A tryptophan, the only one in the bacterial mRNA interferase toxin RelE, sat on a helix beside the strands and loops that an antibody Fv was modelled to cover. Every structure and effect here was computed rather than measured, each outcome coming from a comparison of predicted interfaces.

The target: MSYSLQFHALALKEWKKLDASIREQFKKKLAERLQQPRVPSSALSGMRDCYKIKLRSIGYRLVYKVNDDILFVTVISIGKRERLEAYRQALRRMPSEE

The starting antibody: VH: QVQLQESGPGLVKPSETLSLTCTVSGFSVSRSSWHWVRQAPGKGLEWLGVIYRSGSTNYNTPFTSRLTISVDTSKNQFSLKLSSVTAADTAVYYCARAEGTILDHWGQGTLVTVSS VL: EIVLTQSPDFQSVTPKEKVTITCRASQSVVFSLHWYQQKPDQSPKLLIKHAKQLLSGIPSRFSGSGSGTDFTLTINSLEAEDAATYYCQQSVDVLATFGQGTKLEIK

In silico complex, binder last:
């Protein structure tokens, strides 16, 4: 079942700043994830329904959240792996949850 | 195979409520999201709204006060009610199944005319 | 609201010609842009999802391209049966929107 893709406003700004080759790599991986977005090996501990995509060679990470009710995948943050940048940004952009 | 079929009155008087039903066969109405789209004669497609598996809805902005979409799981149907209709609501109405807001199955459409 | 503007509104075309139809979004839809074909007196039919993914059973003469705000549907060698109205649709917003349509007629 295919999911729709949307971006948190700040993640869209991060997306637009990416080099074109980096955007193409993320686009290919996102298109694959939209078919089955819950990937256990990519789950983020402490962040409900959130998963990561890593670009190994350039040290970039993308965090997304899955909503199975409306079949949407929302890109929450994009950043370099240094100091867990994408993870920390995603936490700040998520509403407080139980 | 998934099949969708619209049904309802083809003629509705101004100020009354347009009411349509979409009957789903070959697929459970509880397992997907369901959309209504309309097309005025000679015009383009206009998205009206969606109902999700949870029963939550989203309606296109001009219709938020007039549109109701609902599901009847016992009949494997979903429905549209559009209140306070005018001649501008004359259109072919389509029901559709979505995969990720991508409308992959459509009904045949039913023409509704709003006229005295 | 994300507005999708198609070009042209109408085109009279000759069989075997290459035809291009464009769709421009008022804001980025990244790659969440889909194409539908509606033949006269028929329901719309999904042709392409996510800008470039051709649906099973759709002839290979159809292709899609673009990302962000500018998208193109191409029919490489038009056949008479391709006379139809074509619509783009975005799914990046929970409120879906369609382009106004591009009608192709055979000369």
């Amino acid at each position: 079942m295919s999911y729709s893709l949307q971006f948190h406003a700040l993640a869209l700004k991060e997306w637009k700043k990416l080099d074109a080759s980096i955007r193409e790599q993320f686009k290919k991986k996102l298109a694959e994830r939209l078919q089955q977005p819950r990937v256990p090996s990519s789950a983020l501990s402490g962040m409900r329904d959130c998963y990561k995509i890593k670009l190994r060679s350039i040290g970039y990470r993308l965090v997304y959240k899955v909503n199975d009710d409306i079949l949407f995948v929302t890109v929450i943050s994009i950043g370099k792996r240094e100091r867990l940048e994408a993870y920390r940004q995603a936490l700040r952009r998520m509403p407080s949850e139980e | 195979q998934v099949q969708l079929q619209e049904s309802g009155p083809g003629l509705v008087k101004p100020s009354e409520t347009l009411s349509l039903t979409c009957t789903v066969s070959g697929f459970s109405v509880s397992r997907s999201s369901w959309h209504w789209v309309r097309q005025a004669p000679g015009k383009g497609l206009e998205w009206l709204g969606v109902i999700y598996r949870s029963g939550s809805t989203n309606y296109n902005t001009p219709f938020t006060s007039r549109l109701t979409i609902s599901v009847d799981t016992s009949k494997n149907q979903f429905s549209l009610k559009l209140s306070s209709v005018t001649a501008a609501d004359t259109a072919v109405y389509y029901c559709a199944r979505a995969e990720g807001t991508i409308l992959d199955h459509w009904g045949q459409g039913t023409l509704v005319t709003v006229s005295s | 609201e994300i507005v999708l503007t198609q070009s042209p509104d109408f085109q009279s075309v000759t069989p075997k010609e290459k035809v291009t139809i464009t769709c421009r979004a008022s804001q980025s839809v990244v790659f969440s842009l889909h194409w539908y074909q509606q033949k006269p007196d028929q329901s719309p039919k999904l042709l392409i999802k996510h800008a470039k993914q051709l649906l099973s059973g759709i002839p290979s003469r159809f292709s899609g391209s673009g990302s962000g705000t500018d998208f193109t549907l191409t029919i490489n060698s038009l056949e008479a049966e391709d006379a139809a109205t074509y619509y783009c649709q975005q799914s990046v917003d929970v409120l879906a929107t369609f382009g106004q349509g591009t009608k192709l007629e055979i000369k």

Numbering is sequential along each chain. Antibody residues are marked VH or VL, and all others belong to RelE. We judge each mutant against the reference, the best design so far.

## Mutant 1: VH 99

VH p.Glu99Ser was flagged for a predicted affinity gain. In CDR-H3, the glutamate had rested against Ser2 and hydrogen-bonded to its backbone. Serine kept that bond and added one from its own backbone to Ser4, although VH Gly100 and VH Thr101 lost bonds nearby. A small, neutral side chain apparently fitted better. This became the reference.

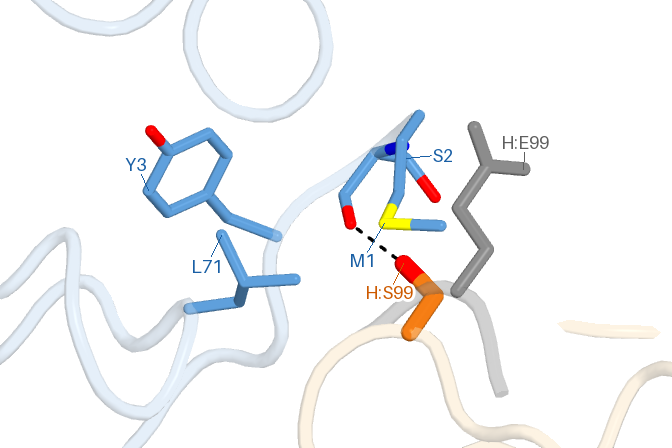
VH p.Glu99Ser, with the old side chain gray, the new one orange, and RelE's Met1, Ser2, Tyr3 and Leu71 blue. Each close-up shows one of several predicted models, with close polar atoms joined by dashes; the text follows the consensus of the predictions, so the two can differ.

## Mutant 2: VL 32

Once VL p.Ser32Val was made, the antibody was expected to grip RelE far more loosely. This CDR-L1 serine had hydrogen-bonded to the Leu5 backbone. Valine lacks the hydroxyl and its branch may have crowded the strand, but no reliable complex emerged to confirm either explanation.

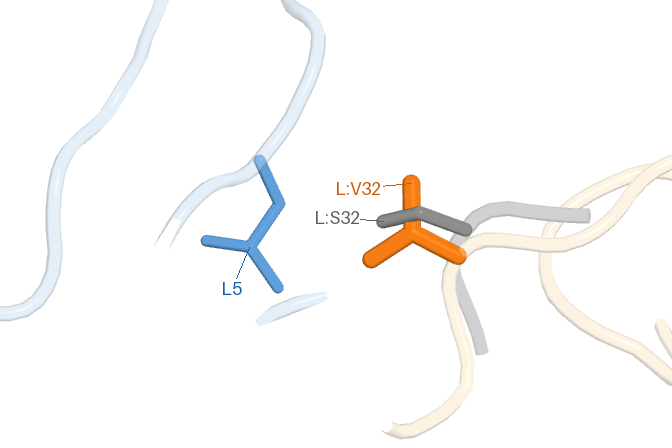
VL p.Ser32Val beside Leu5.

## Mutant 3: VH 98

The VH p.Ala98Gly mutant, modelled with RelE, seemed a much stronger binder and became the reference. Both residues only grazed Met1 and Leu71, so contacts did not explain the gain. Glycine may have let CDR-H3 settle into a more suitable shape.

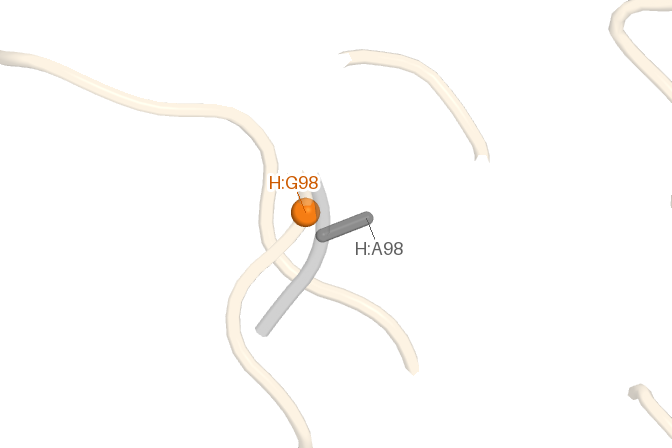
VH p.Ala98Gly, with no RelE residue near enough to draw.

## Mutant 4: VH 99

The antibody with VH p.Ser99Ala roughly matched the reference in predicted binding. Alanine lay against Ser2 and made the backbone bond to Ser4, just as serine now did, suggesting that the hydroxyl was dispensable. Serine stayed.

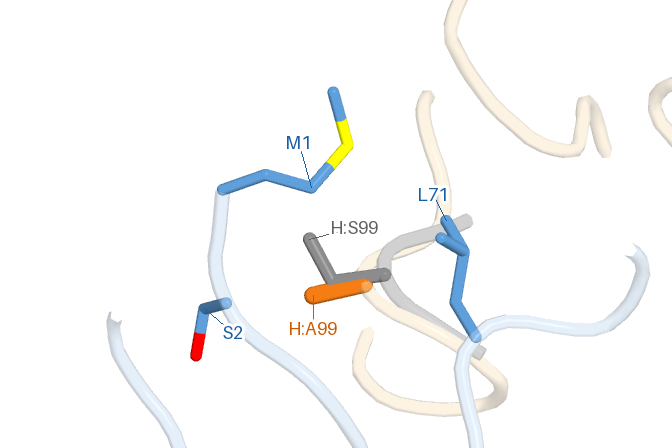
VH p.Ser99Ala with Met1, Ser2 and Leu71.

## Mutant 5: VL 31 and 52

Carrying VL p.Phe31Glu + VL p.Lys52Tyr, the antibody was severely impaired in computed binding. The phenylalanine had nestled against Leu5, Lys27 and Leu30; glutamate kept only Lys27, forming a salt bridge. In CDR-L2, tyrosine removed a positive charge near Lys27 but scarcely reached Ala31. Better charge pairing perhaps could not repay the lost hydrophobic packing, though neither mutation was tested alone.

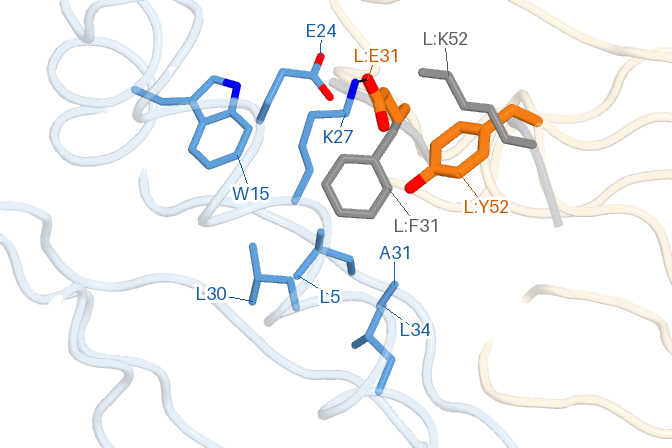
VL p.Phe31Glu + VL p.Lys52Tyr near Leu5, Lys27, Leu30 and Ala31.

## Mutant 6: VH 100 and VL 31

When VH p.Gly100Met + VL p.Phe31Glu were introduced, the predicted complex was far weaker. No dependable pose was found, leaving the new contacts unknown. The glycine had skimmed Ser4, Ile70, Leu71 and Phe72, where methionine might have lacked room, while glutamate again replaced a ring that had touched leucines. Either could have been responsible.

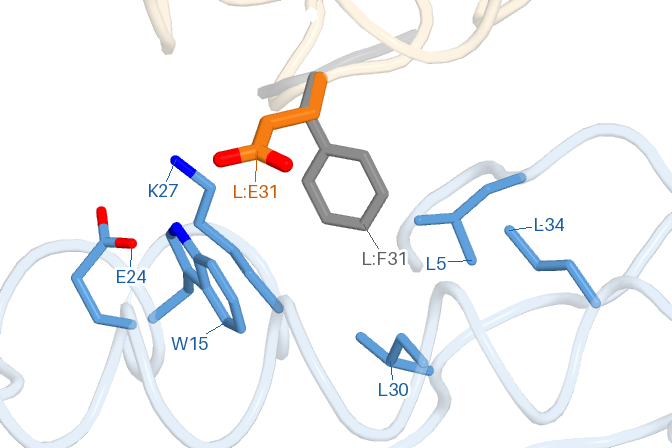
VL p.Phe31Glu laid onto the earlier design's pose, near Leu5, Lys27 and Leu30.

## Mutant 7: VH 99

VH p.Ser99Glu drew a flag for a large predicted affinity loss. The restored glutamate kept the Ser2 and Ser4 contacts and reached Met1, while the VL Val92 backbone gained a bond to Gln6. Those additions did not explain a loss. As the first mutant suggested, bulk or charge here probably carried a cost.

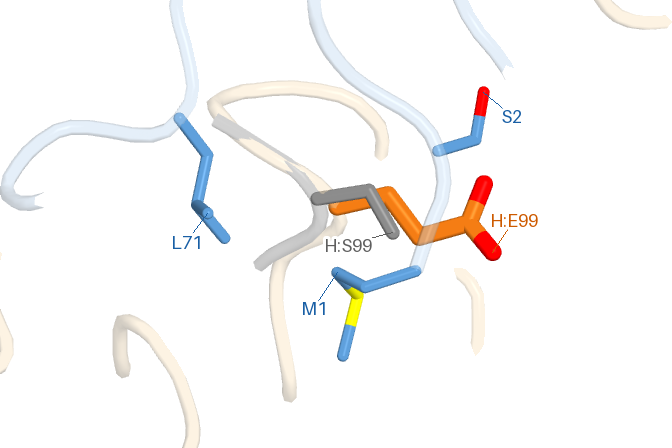
VH p.Ser99Glu with Met1, Ser2 and Leu71.

## Mutant 8: VH 97 and VL 91

Once VH p.Arg97Met + VL p.Ser91Met were made, the modelled grip was much looser. The CDR-H3 arginine had leaned on Met1; its replacement made no steady contact. In CDR-L3, where serine had hardly met RelE, methionine bonded through its backbone to Gln6. The antibody shifted, VH Phe27 also left Met1, and CDR-H2 traded contacts, gaining a salt bridge to Asp69. Losing the hold on Met1 may have mattered, but the two mutations' effects could not be separated.

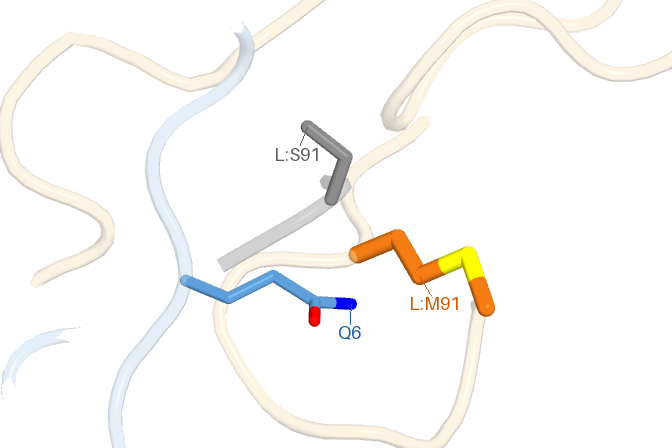
VL p.Ser91Met beside Gln6, with the old antibody laid onto the new pose.

## Mutant 9: VH 54 and VL 31

The antibody with VH p.Ser54Lys + VL p.Phe31Ile was predicted to outbind the reference, and replaced it. In CDR-H2, lysine kept the backbone bond to Asp69 and exchanged serine's side-chain bond for packing, plausibly helped by its opposite charge. VH Arg53 also settled against Asp69 as VH Tyr52 withdrew from it.

Isoleucine preserved packing with Leu5 and Lys27 while swapping Leu30 for Ala31, and VL Gln53 gained hydrogen bonds to Gln35 and the Ala31 backbone. The credit went to the pair.

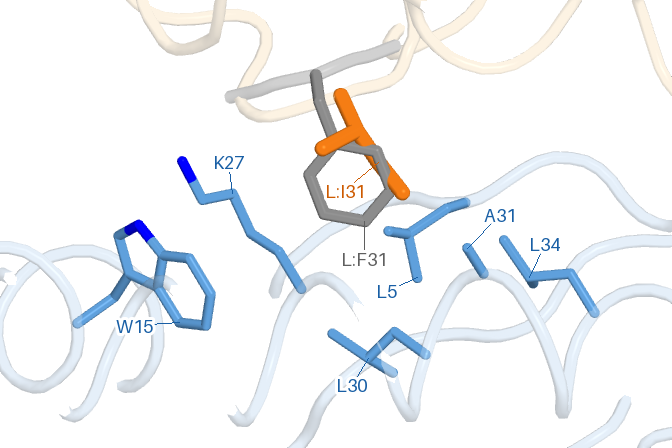
VL p.Phe31Ile near Leu5, Lys27, Leu30 and Ala31.

## Mutant 10: VL 91

Carrying VL p.Ser91Gly, the antibody was essentially unchanged in computed binding. Like serine, glycine only brushed Ser4, Leu5 and Phe72, so this side chain seemed to contribute little. VH Arg53 lost its packing against Asp69 at no evident cost. Serine remained.

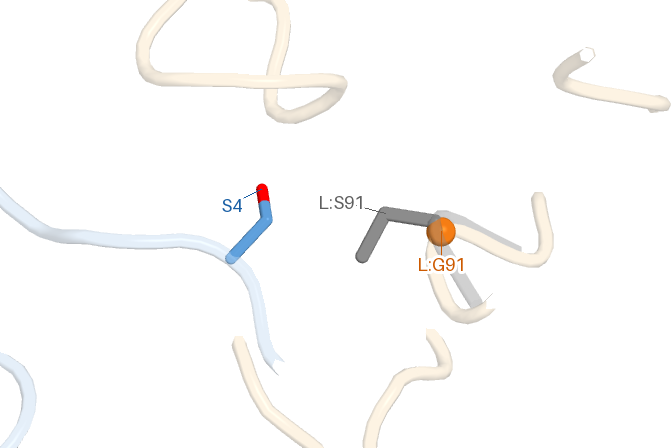
VL p.Ser91Gly beside Ser4.

## Mutant 11: VH 31

When VH p.Arg31Tyr was introduced, the predicted complex was about as tight. Both side chains made only glancing contact with Met1, suggesting that this CDR-H1 position was too peripheral to distinguish a charge from a ring. Arginine was kept.

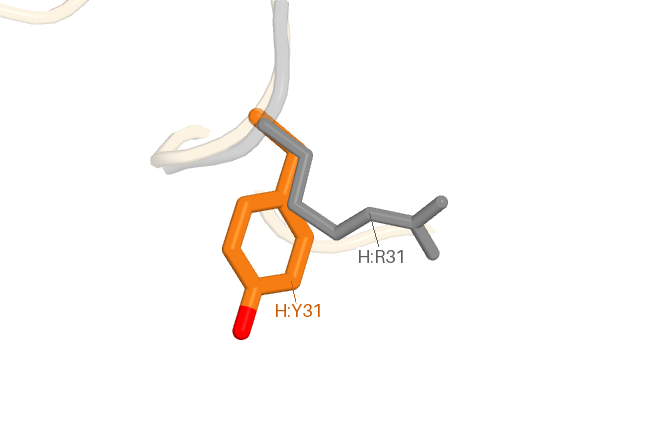
VH p.Arg31Tyr, with no RelE residue close enough to show.

## Mutant 12: VH 52 and VL 30

VH p.Tyr52Asp + VL p.Val30His were flagged for a steep fall in predicted affinity. Aspartate still touched Ile70, but VH Lys54 lost its bond to Asp69. Histidine kept valine's contact with Phe7, yet left Trp15 for Leu5 and Leu12. Elsewhere, VL Lys52 gained a salt bridge to Glu24 and VL Gln53 lost its bond to Gln35. An acid beside an acidic loop, a polar ring on a hydrophobic patch, or both may have been the cause.

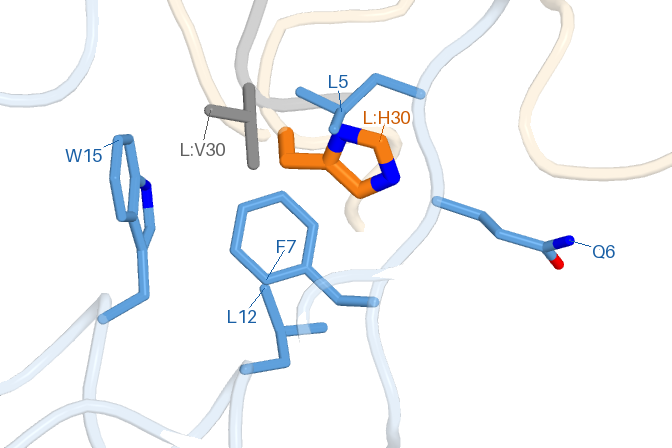
VL p.Val30His near Leu5, Phe7, Leu12 and Trp15.

## Mutant 13: VH 53

Once VH p.Arg53Lys was made, the antibody was expected to hold RelE about as tightly. Lysine retained the hydrogen bonds to Asp68 and Asp69 and extended the packing from Asp69 to Asp68 and Leu71. Either long, positive side chain seemed to suit this acidic loop, and the reference stood.

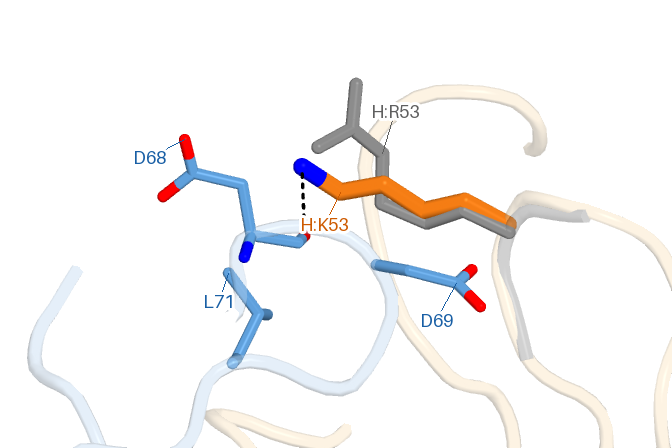
VH p.Arg53Lys with Asp68, Asp69 and Leu71.

## Mutant 14: VL 94

The VL p.Val94Ile mutant, modelled with RelE, seemed no different as a binder. The CDR-L3 valine had lain against Phe72, whereas isoleucine found no lasting contact, so that packing was probably minor. Valine stayed.

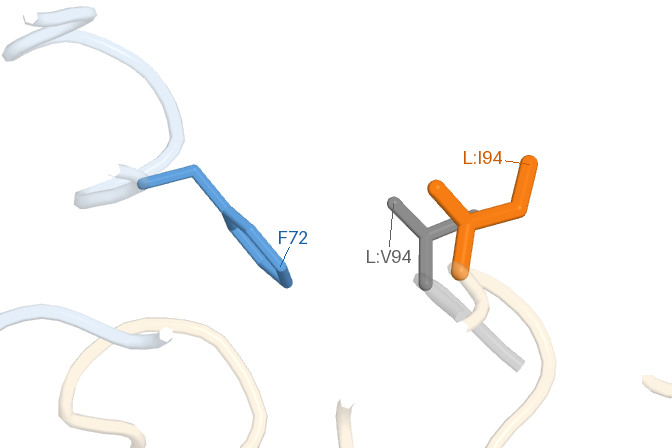
VL p.Val94Ile beside Phe72.

## Mutant 15: VH 104

The antibody with VH p.Asp104Gln underperformed the reference in predicted binding. Aspartate had made no stable contact with RelE; glutamine grazed Ser2, while VH Ser32 lost its packing against Met1. The effect looked indirect, perhaps reflecting the aspartate's support for the base of CDR-H3.

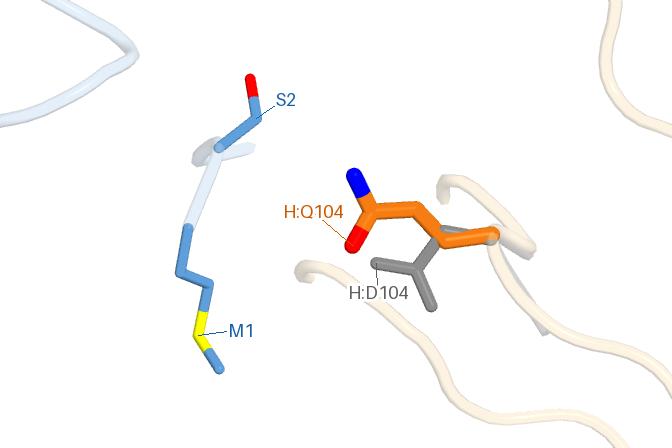
VH p.Asp104Gln near Met1 and Ser2.

## What the predictions favored

The best design was mutant 9, predicted to bind far better than the start. It carried VH p.Ser54Lys + VH p.Ala98Gly + VH p.Glu99Ser + VL p.Phe31Ile.

Its sequence: VH: QVQLQESGPGLVKPSETLSLTCTVSGFSVSRSSWHWVRQAPGKGLEWLGVIYRKGSTNYNTPFTSRLTISVDTSKNQFSLKLSSVTAADTAVYYCARGSGTILDHWGQGTLVTVSS VL: EIVLTQSPDFQSVTPKEKVTITCRASQSVVISLHWYQQKPDQSPKLLIKHAKQLLSGIPSRFSGSGSGTDFTLTINSLEAEDAATYYCQQSVDVLATFGQGTKLEIK

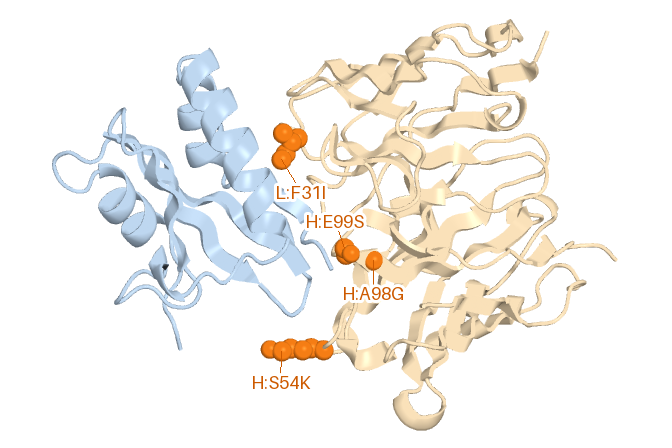
The final complex, with RelE pale blue, the antibody pale orange, and side chains that differ from the start as orange spheres.

So what did RelE want? The predictions favored hydrogen bonds along its N-terminal stretch: VL His50 to the Tyr3 backbone, the VH Ser99 and VH Thr101 backbones to Ser4, and VL Ser32 to the Leu5 backbone. Small residues suited this approach, with glycine at VH 98 and serine or alanine at VH 99.

Around that core, they favored hydrophobic side chains at VL 30, against Phe7 and Trp15, and at VL 31, against Leu5. Positive residues at VH 53 and VH 54 met the acidic loop, VH Tyr52 covered Ile70, and VH Phe27, VH Ser32 and VH Arg97 cradled Met1.

They argued against glutamate at VH 99, valine at VL 32 and glutamine at VH 104. Less certainly, because the mutations came in pairs, they discouraged acids at VL 31 or VH 52, histidine at VL 30, and methionine at VH 97, VH 100 or VL 91. A new salt bridge never rescued a mutant's predicted binding.